Side-chain requirements of a minibinder against a long-chain-fatty-acid–CoA ligase

A helical arginine stood out at the site studied here, amid glutamates, a nearby histidine and many nonpolar side chains. The site belonged to the long-chain-fatty-acid–CoA ligase of Methanosarcina horonobensis, represented by a sequence that may cover only part of the enzyme, and its partner was a minibinder of 67 residues. All structures and outcomes were computed, and none was measured by experiment.

Target sequence: METDAHITERARKTPQNIALEEGKNSISCSCLENGINAIASYLKDFKHCRFAILAESGIQYAKLLLAIYRSENISVPLPIEFPRFSLGQLSVKVLL

Starting binder: GHLRFAGVTDEEDRAVRRFAEEFARRGLPHTPASLERLRREFRERYPNASDAALILLEILYARALAR

In silico complex, binder last:
Amino acid sequence: METDAHITERARKTPQNIALEEGKNSISCSCLENGINAIASYLKDFKHCRFAILAESGIQYAKLLLAIYRSENISVPLPIEFPRFSLGQLSVKVLL
Amino acid sequence: GHLRFAGVTDEEDRAVRRFAEEFARRGLPHTPASLERLRREFRERYPNASDAALILLEILYARALAR
């Protein structure tokens, strides 16, 4: 995606600049890029698989969402309280 | 909101949050086609939207759908 290239470019050009902030928490451009790549590497053996995200942190949510995109998988937005036994009926894997 | 993306102005931040919520209320499925429509319509309303704003928009849209 066009926006994915923007994140990678920032990590190369201004690695120590802050990319995302949430309250007292922040993540640098390089840490964001590395986090996305680590998760995407875990997901590389899945293609076009459906993943739900159960992270409450906005920073963690962003990392997981962008990694799902980078690994060519599909995000299925579900509430964090969604019954876990119902996930099997949707053929959805879960990321934390 | 709590989550902020660097390079997004305060005005852009308010616009993306409002638009993400409004778009989520349309009930469209979360698909590449819906994301393309989201980006296109946002840029039509905010022609000078930065790439940073579009990234935040997609994140906030997904979170809005998850609620």
């Amino acid at each position: 995606m066009e926006t994915d290239a923007h994140i990678t470019e920032r990590a190369r050009k201004t690695p120590q600049n802050i990319a995302l902030e949430e309250g007292k928490n922040s993540i640098s451009c390089s840490c964001l890029e590395n986090g996305i790549n680590a998760i995407a590497s875990y997901l590389k053996d899945f293609k076009h698989c459906r993943f739900a995200i159960l992270a409450e942190s906005g920073i963690q949510y962003a990392k997981l969402l962008l990694a799902i995109y980078r690994s060519e998988n599909i995000s299925v937005p579900l509430p964090i309280e969604f019954p876990r036994f119902s996930l099997g009926q949707l053929s959805v894997k879960v990321l934390l | 909101g709590h989550l902020r993306f660097a390079g997004v102005t305060d005005e852009e931040d308010r616009a993306v949050r409002r638009f993400a919520e409004e778009f989520a209320r349309r009930g469209l499925p979360h698909t590449p086609a819906s994301l393309e429509r989201l980006r296109r319509e946002f840029r039509e309303r905010y022609p000078n939207a930065s790439d940073a704003a579009l990234i935040l928009l997609e994140i906030l849209y997904a979170r809005a759908l998850a609620r």

At the outset, binder R4 and A6 paired their backbones with target strand residues E21 and A19, while binder L3 and F5 rested on target L20. Binder H30 lay in a loop beside target P77, and the binder's third helix ran from target H6 to L78. Each design was compared with the parent sequence, meaning the best obtained up to that point.

What D51->Q + I55->D produced was tighter predicted binding. In the third helix, D51 had leaned on target H6, and I55 on target T3, H6 and I7. Q51 now hydrogen-bonded to target H6 and R10, while D55 hydrogen-bonded to target T3 and H6 and formed a salt bridge with R10. This polar patch seemed to prefer polar partners, although the edits' contributions could not be separated. Both were kept.

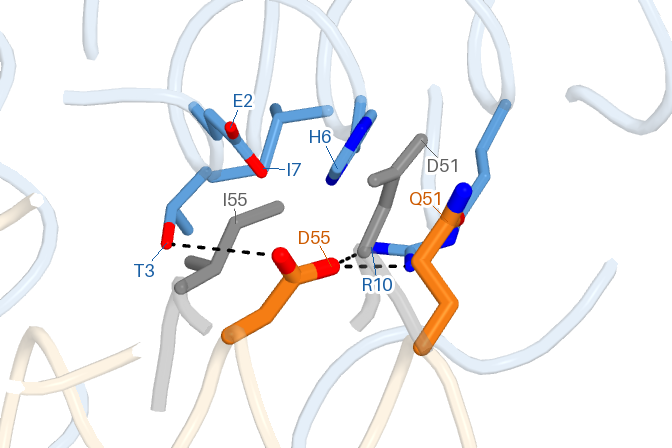
D51->Q + I55->D beside target T3, H6 and R10, with old side chains in gray, new ones in orange and target residues in blue. In every panel, a dashed line is a polar contact in that particular model; the text counts only contacts that most of the models share.

Predicted affinity after G1->R + A6->N + H30->F stood above that of the parent sequence. Binder residue 1 remained peripheral, and N6 kept the backbone bond to target A19 while losing contact with I18. H30 had by now only grazed the target, whereas F30 settled against target L65, S75 and P77. A nonpolar ring plausibly suited the leucine and proline, but it was not tested alone. All three edits were carried forward.

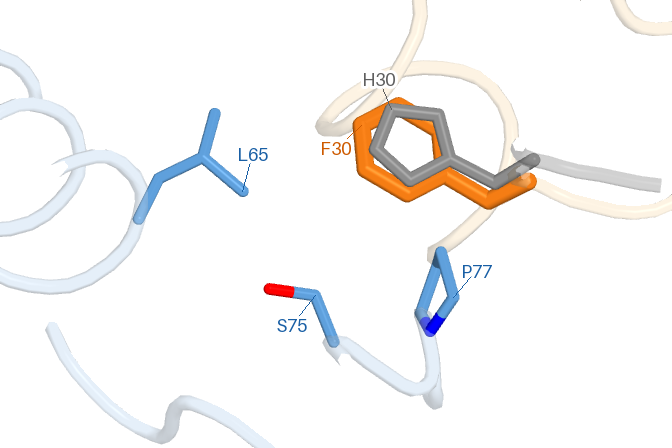
H30->F beside target L65, S75 and P77.

For V16->T + F30->H + D55->I, the prediction was a large loss of affinity. Binder residue 16, in the first helix, made no lasting target contact. H30 hydrogen-bonded to target S75 but left L65, and I55 gave up the hydrogen bonds to target T3 and H6 and the salt bridge to R10. The two reversions were the likelier cause.

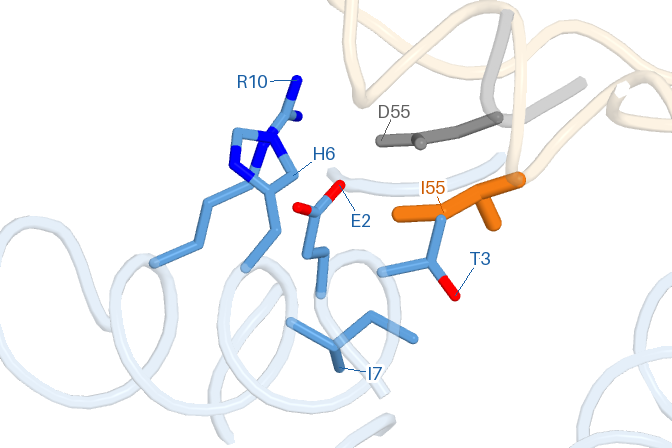
D55->I beside target T3, H6, I7 and R10.

Carrying R4->K + L35->H, the binder was greatly impaired in predicted binding. R4 had bonded to target E21 through its backbone, and L35, in the second helix, had touched target M1. The variant could not be placed reliably on the target, so no new contacts were available to explain the loss.

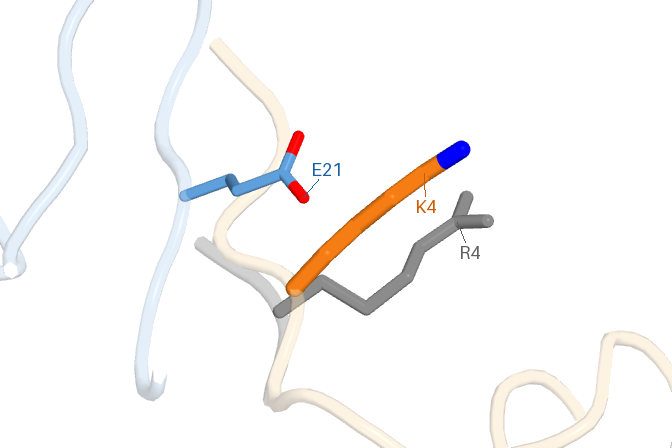
R4->K beside target E21.

In modelled binding, the N6->W + A52->Y + E58->F variant was severely impaired. W6 spread over target I18, A19 and E21, and Y52, in the third helix, reached target H6 and R10. Further along, F58 gained nonpolar contacts but lost the hydrogen bonds E58 had made to target E2 and T3, and binder Q51 lost its bond to target R10. Added packing apparently did not repay the lost polar bonds.

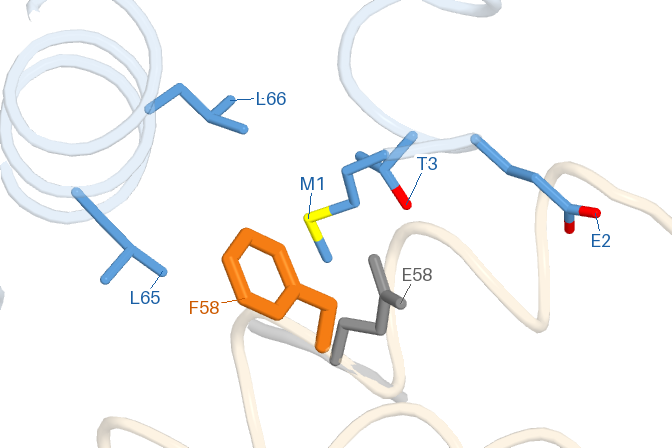
E58->F beside target M1, E2, T3, L65 and L66.

With L3->Q + R63->Q, the binder was predicted to bind far less tightly. L3 had nestled among target L20, G58 and I59, of which Q3 retained only G58. In the third helix, Q63 stayed on target Y61 but lacked the arginine's bond to the backbone of target E56. An amide probably matched the nonpolar surroundings of L3 poorly, though either edit could have contributed.

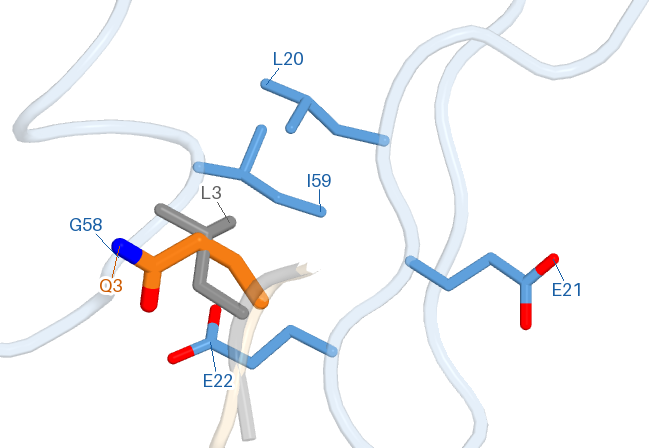
L3->Q beside target L20, G58 and I59.

What A33->E produced was essentially unaltered predicted binding. Neither side chain at this second-helix position engaged the target consistently, and the edit was not kept.

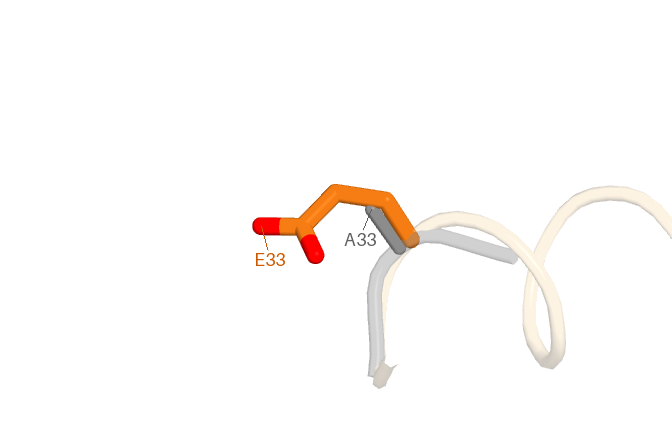
A33->E, with no target residue near enough to be drawn.

Computed affinity after L3->P + F5->W stood far below that of the parent sequence. Both original loop residues had touched target L20, with F5 also meeting target T3 and I7. No dependable arrangement of the new complex emerged, so distortion by proline or crowding by tryptophan remained conjecture.

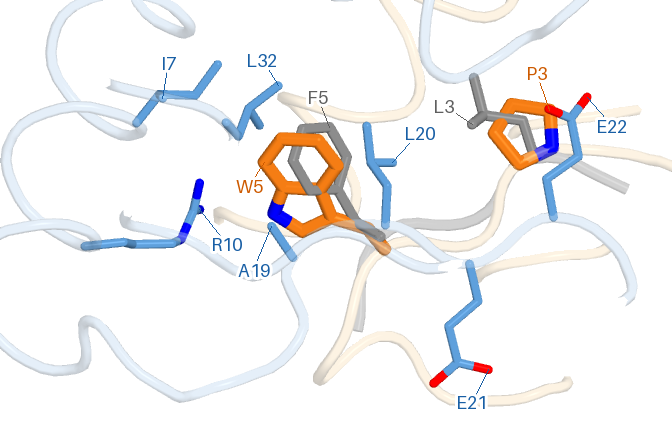
L3->P + F5->W beside target I7, R10, L20 and E21.

For L60->D, the predicted outcome was a gain of affinity. This third-helix position had no persistent target contact before or after. Elsewhere, binder F30 gained contact with target M1, and binder E58 lost its bond to the backbone of target E2. These shifts did not clearly explain the gain. The edit joined the parent sequence.

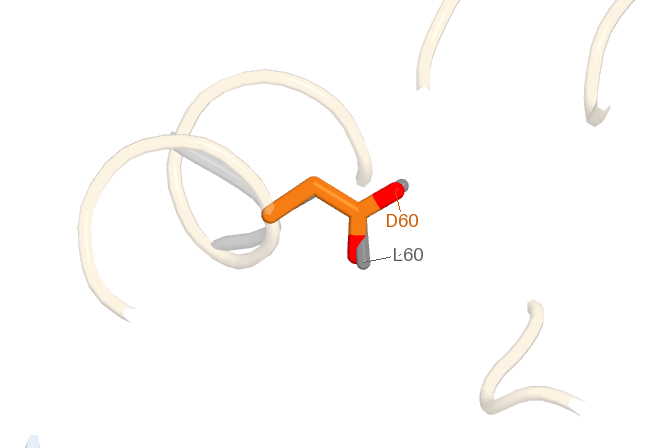
L60->D, with no target residue close enough to appear.

Carrying R1->M + R4->V + A66->I, the binder was expected to bind much more weakly. Binder residue 1 still only brushed target E22, and V4 preserved the backbone bond to target E21. Near the end of the third helix, I66 added target P79 to the alanine's contacts with P77 and L78, but binder F30 and L65 both lost target P77. The bulkier residue may have displaced its neighbours.

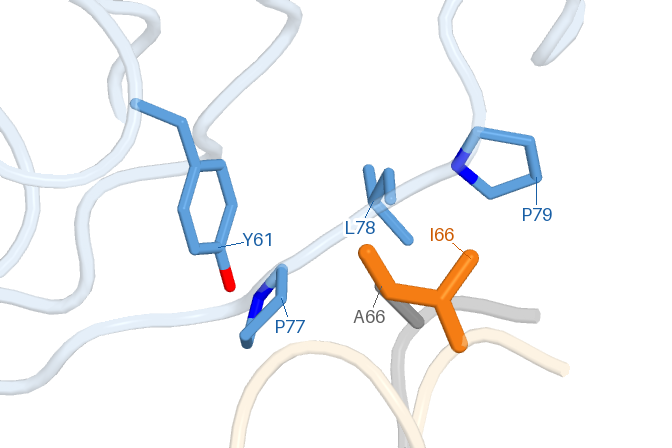
A66->I beside target Y61, P77, L78 and P79.

As to predicted binding, the I59->A variant was greatly impaired. Binder I59, in the third helix, had made only glancing contact with target T3, A62 and L65, yet shortening it left no trustworthy model of the complex. Its bulk may have supported the helix or filled space at the interface.

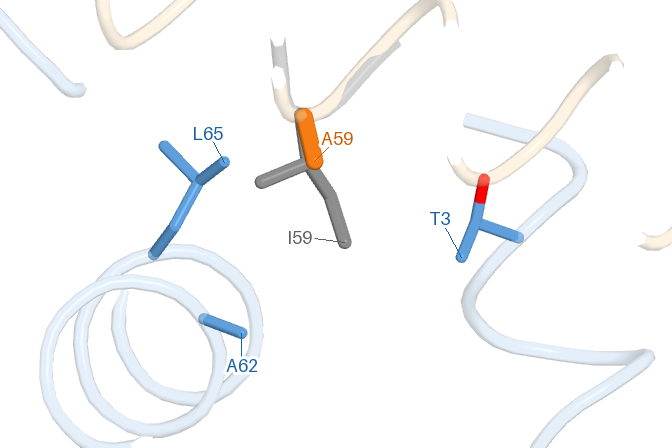
I59->A, laid onto the earlier design's pose, beside target T3, A62 and L65.

With A62->Q + L65->K, the binder appeared in the model to bind far less tightly. In the third helix, Q62 still met target L65, but K65 abandoned the leucine's contact with target P77. Binder F30 also came away from target M1, L65 and S75. Long polar side chains seemed to disturb this largely nonpolar cluster.

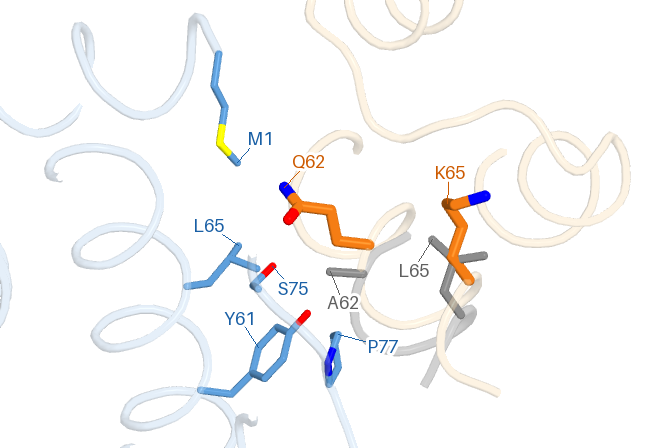
A62->Q + L65->K beside target M1, L65, S75 and P77.

What R63->I produced was weaker predicted binding. Isoleucine lay against target Y61 as arginine had, but binder A66 lost target L78 and binder F30 lost target M1, despite new hydrogen bonds elsewhere. Together with the earlier glutamine variant, this suggested that the arginine's length or charge mattered beyond touching the ring.

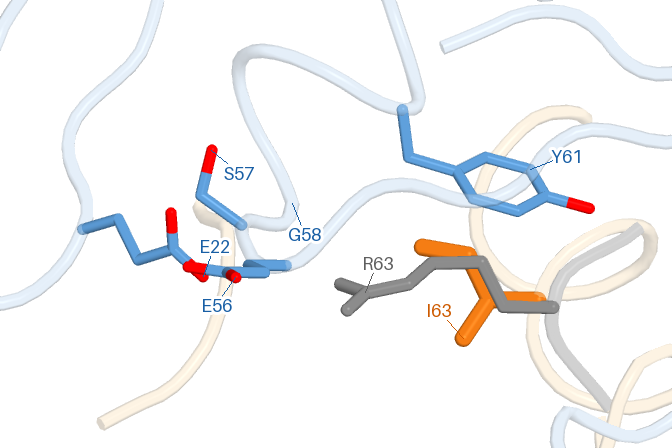
R63->I beside target E22, E56 and Y61.

Predicted affinity after R1->I + F5->W stood far below that of the parent sequence. I1 came to rest on target E22, and W5 added target R10 to the phenylalanine's contacts with T3, I7 and L20. The contacts did not explain the loss, and neither edit was isolated.

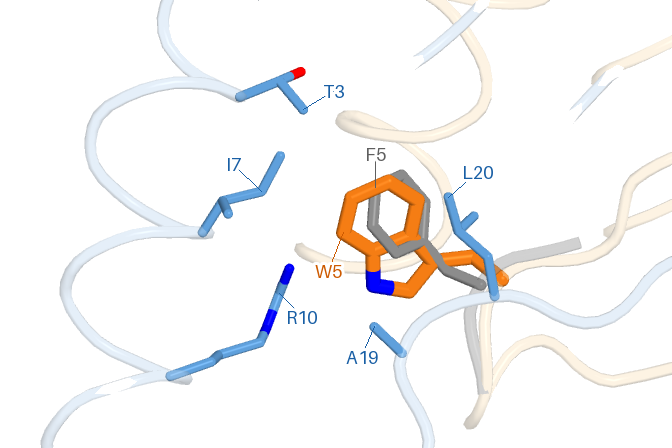
F5->W beside target T3, I7, R10 and L20.

For Q51->H + E58->Y + A66->I, a large loss of affinity was predicted. H51 stayed against target H6 without the glutamine's hydrogen bonds to H6 and R10. Y58 exchanged target M1 and the bonds to T3 for contact with target L65, while I66 additionally reached target Y61 and P79. Trading polar bonds for bulk again seemed unfavorable.

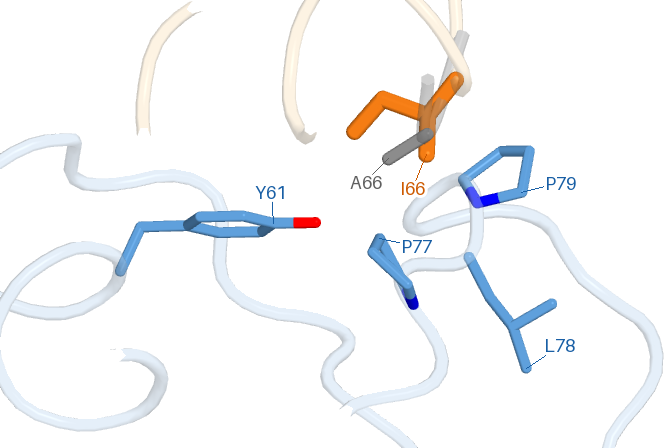
A66->I beside target Y61 and the P77 to P79 loop.

Carrying R4->E, the binder was severely impaired in computed binding. The backbone bond to target E21 survived, but the new carboxylate lay close to that of E21, and binder F5 shifted from target T3 and I7 toward R10. Charge repulsion was a plausible contributor. It could not account for the lysine and valine designs, which also lacked the arginine but carried other edits.

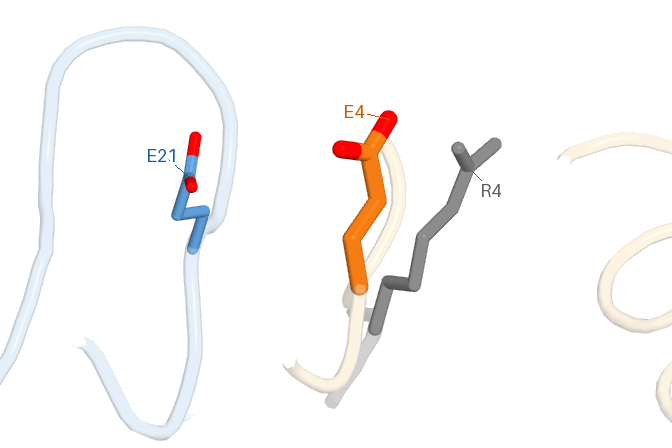
R4->E beside target E21.

In predicted binding, the I59->S + A62->Y variant was greatly impaired. Binder A62 had sat against target L65, with binder I59 nearby, and the variant found no reliable binding position. As with alanine, lost bulk at position 59 may have been responsible, though the tyrosine's share was unknown.

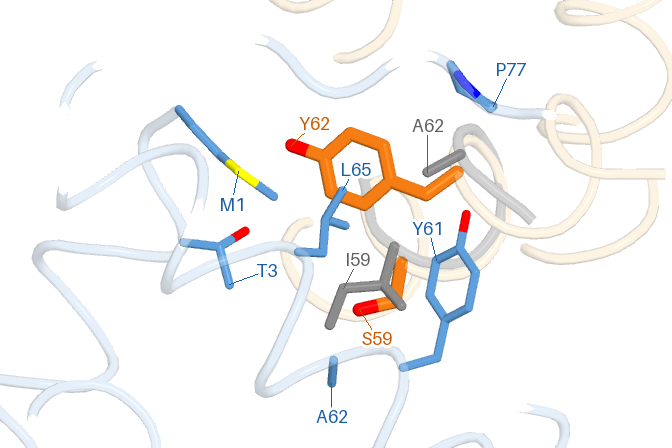
I59->S + A62->Y, laid onto the earlier design's pose, beside target T3, Y61, A62 and L65.

The best design overall carried G1->R + A6->N + H30->F + D51->Q + I55->D + L60->D. It was predicted to bind far better than the starting binder, through a confidently modelled interface.

Final binder: RHLRFNGVTDEEDRAVRRFAEEFARRGLPFTPASLERLRREFRERYPNASQAALDLLEIDYARALAR

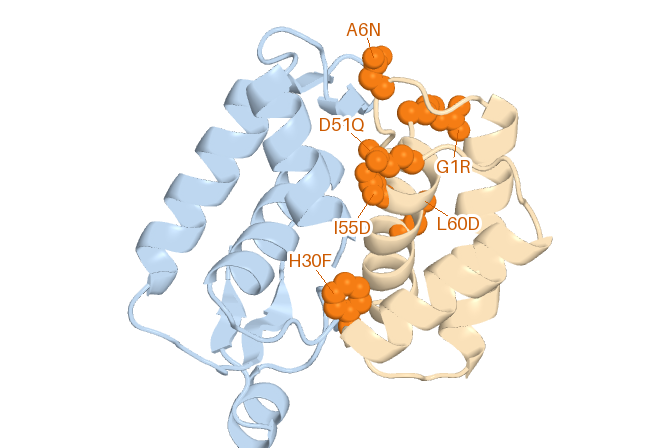
The final complex, with the target in pale blue, the binder in pale orange and side chains that differ from the start as orange spheres.

The predictions favored a binder that matched each part of the site chemically. Target T3, H6 and R10 were best met by hydrogen-bonding side chains, namely binder Q51, D55 and E58, with the aspartate opposite the arginine. The target strand was best met by backbone pairing at binder positions 4 and 6, with nonpolar L3 and F5 on target L20. Around target L65, P77 and L78, the preferred binder residues were aromatic F30, aliphatic L65 and small A62 and A66. Most of these preferences rested on combined edits, whereas single edits supported binder R4, I59, D60 and R63.

The predictions disfavored an acid at binder position 4, a small residue at 59 and isoleucine at 63. Less certainly, they disfavored aromatic residues at 58, tryptophan at 5, replacement of L3, and larger or more polar residues at 62, 65 and 66. Additional contact alone was a poor guide to predicted affinity.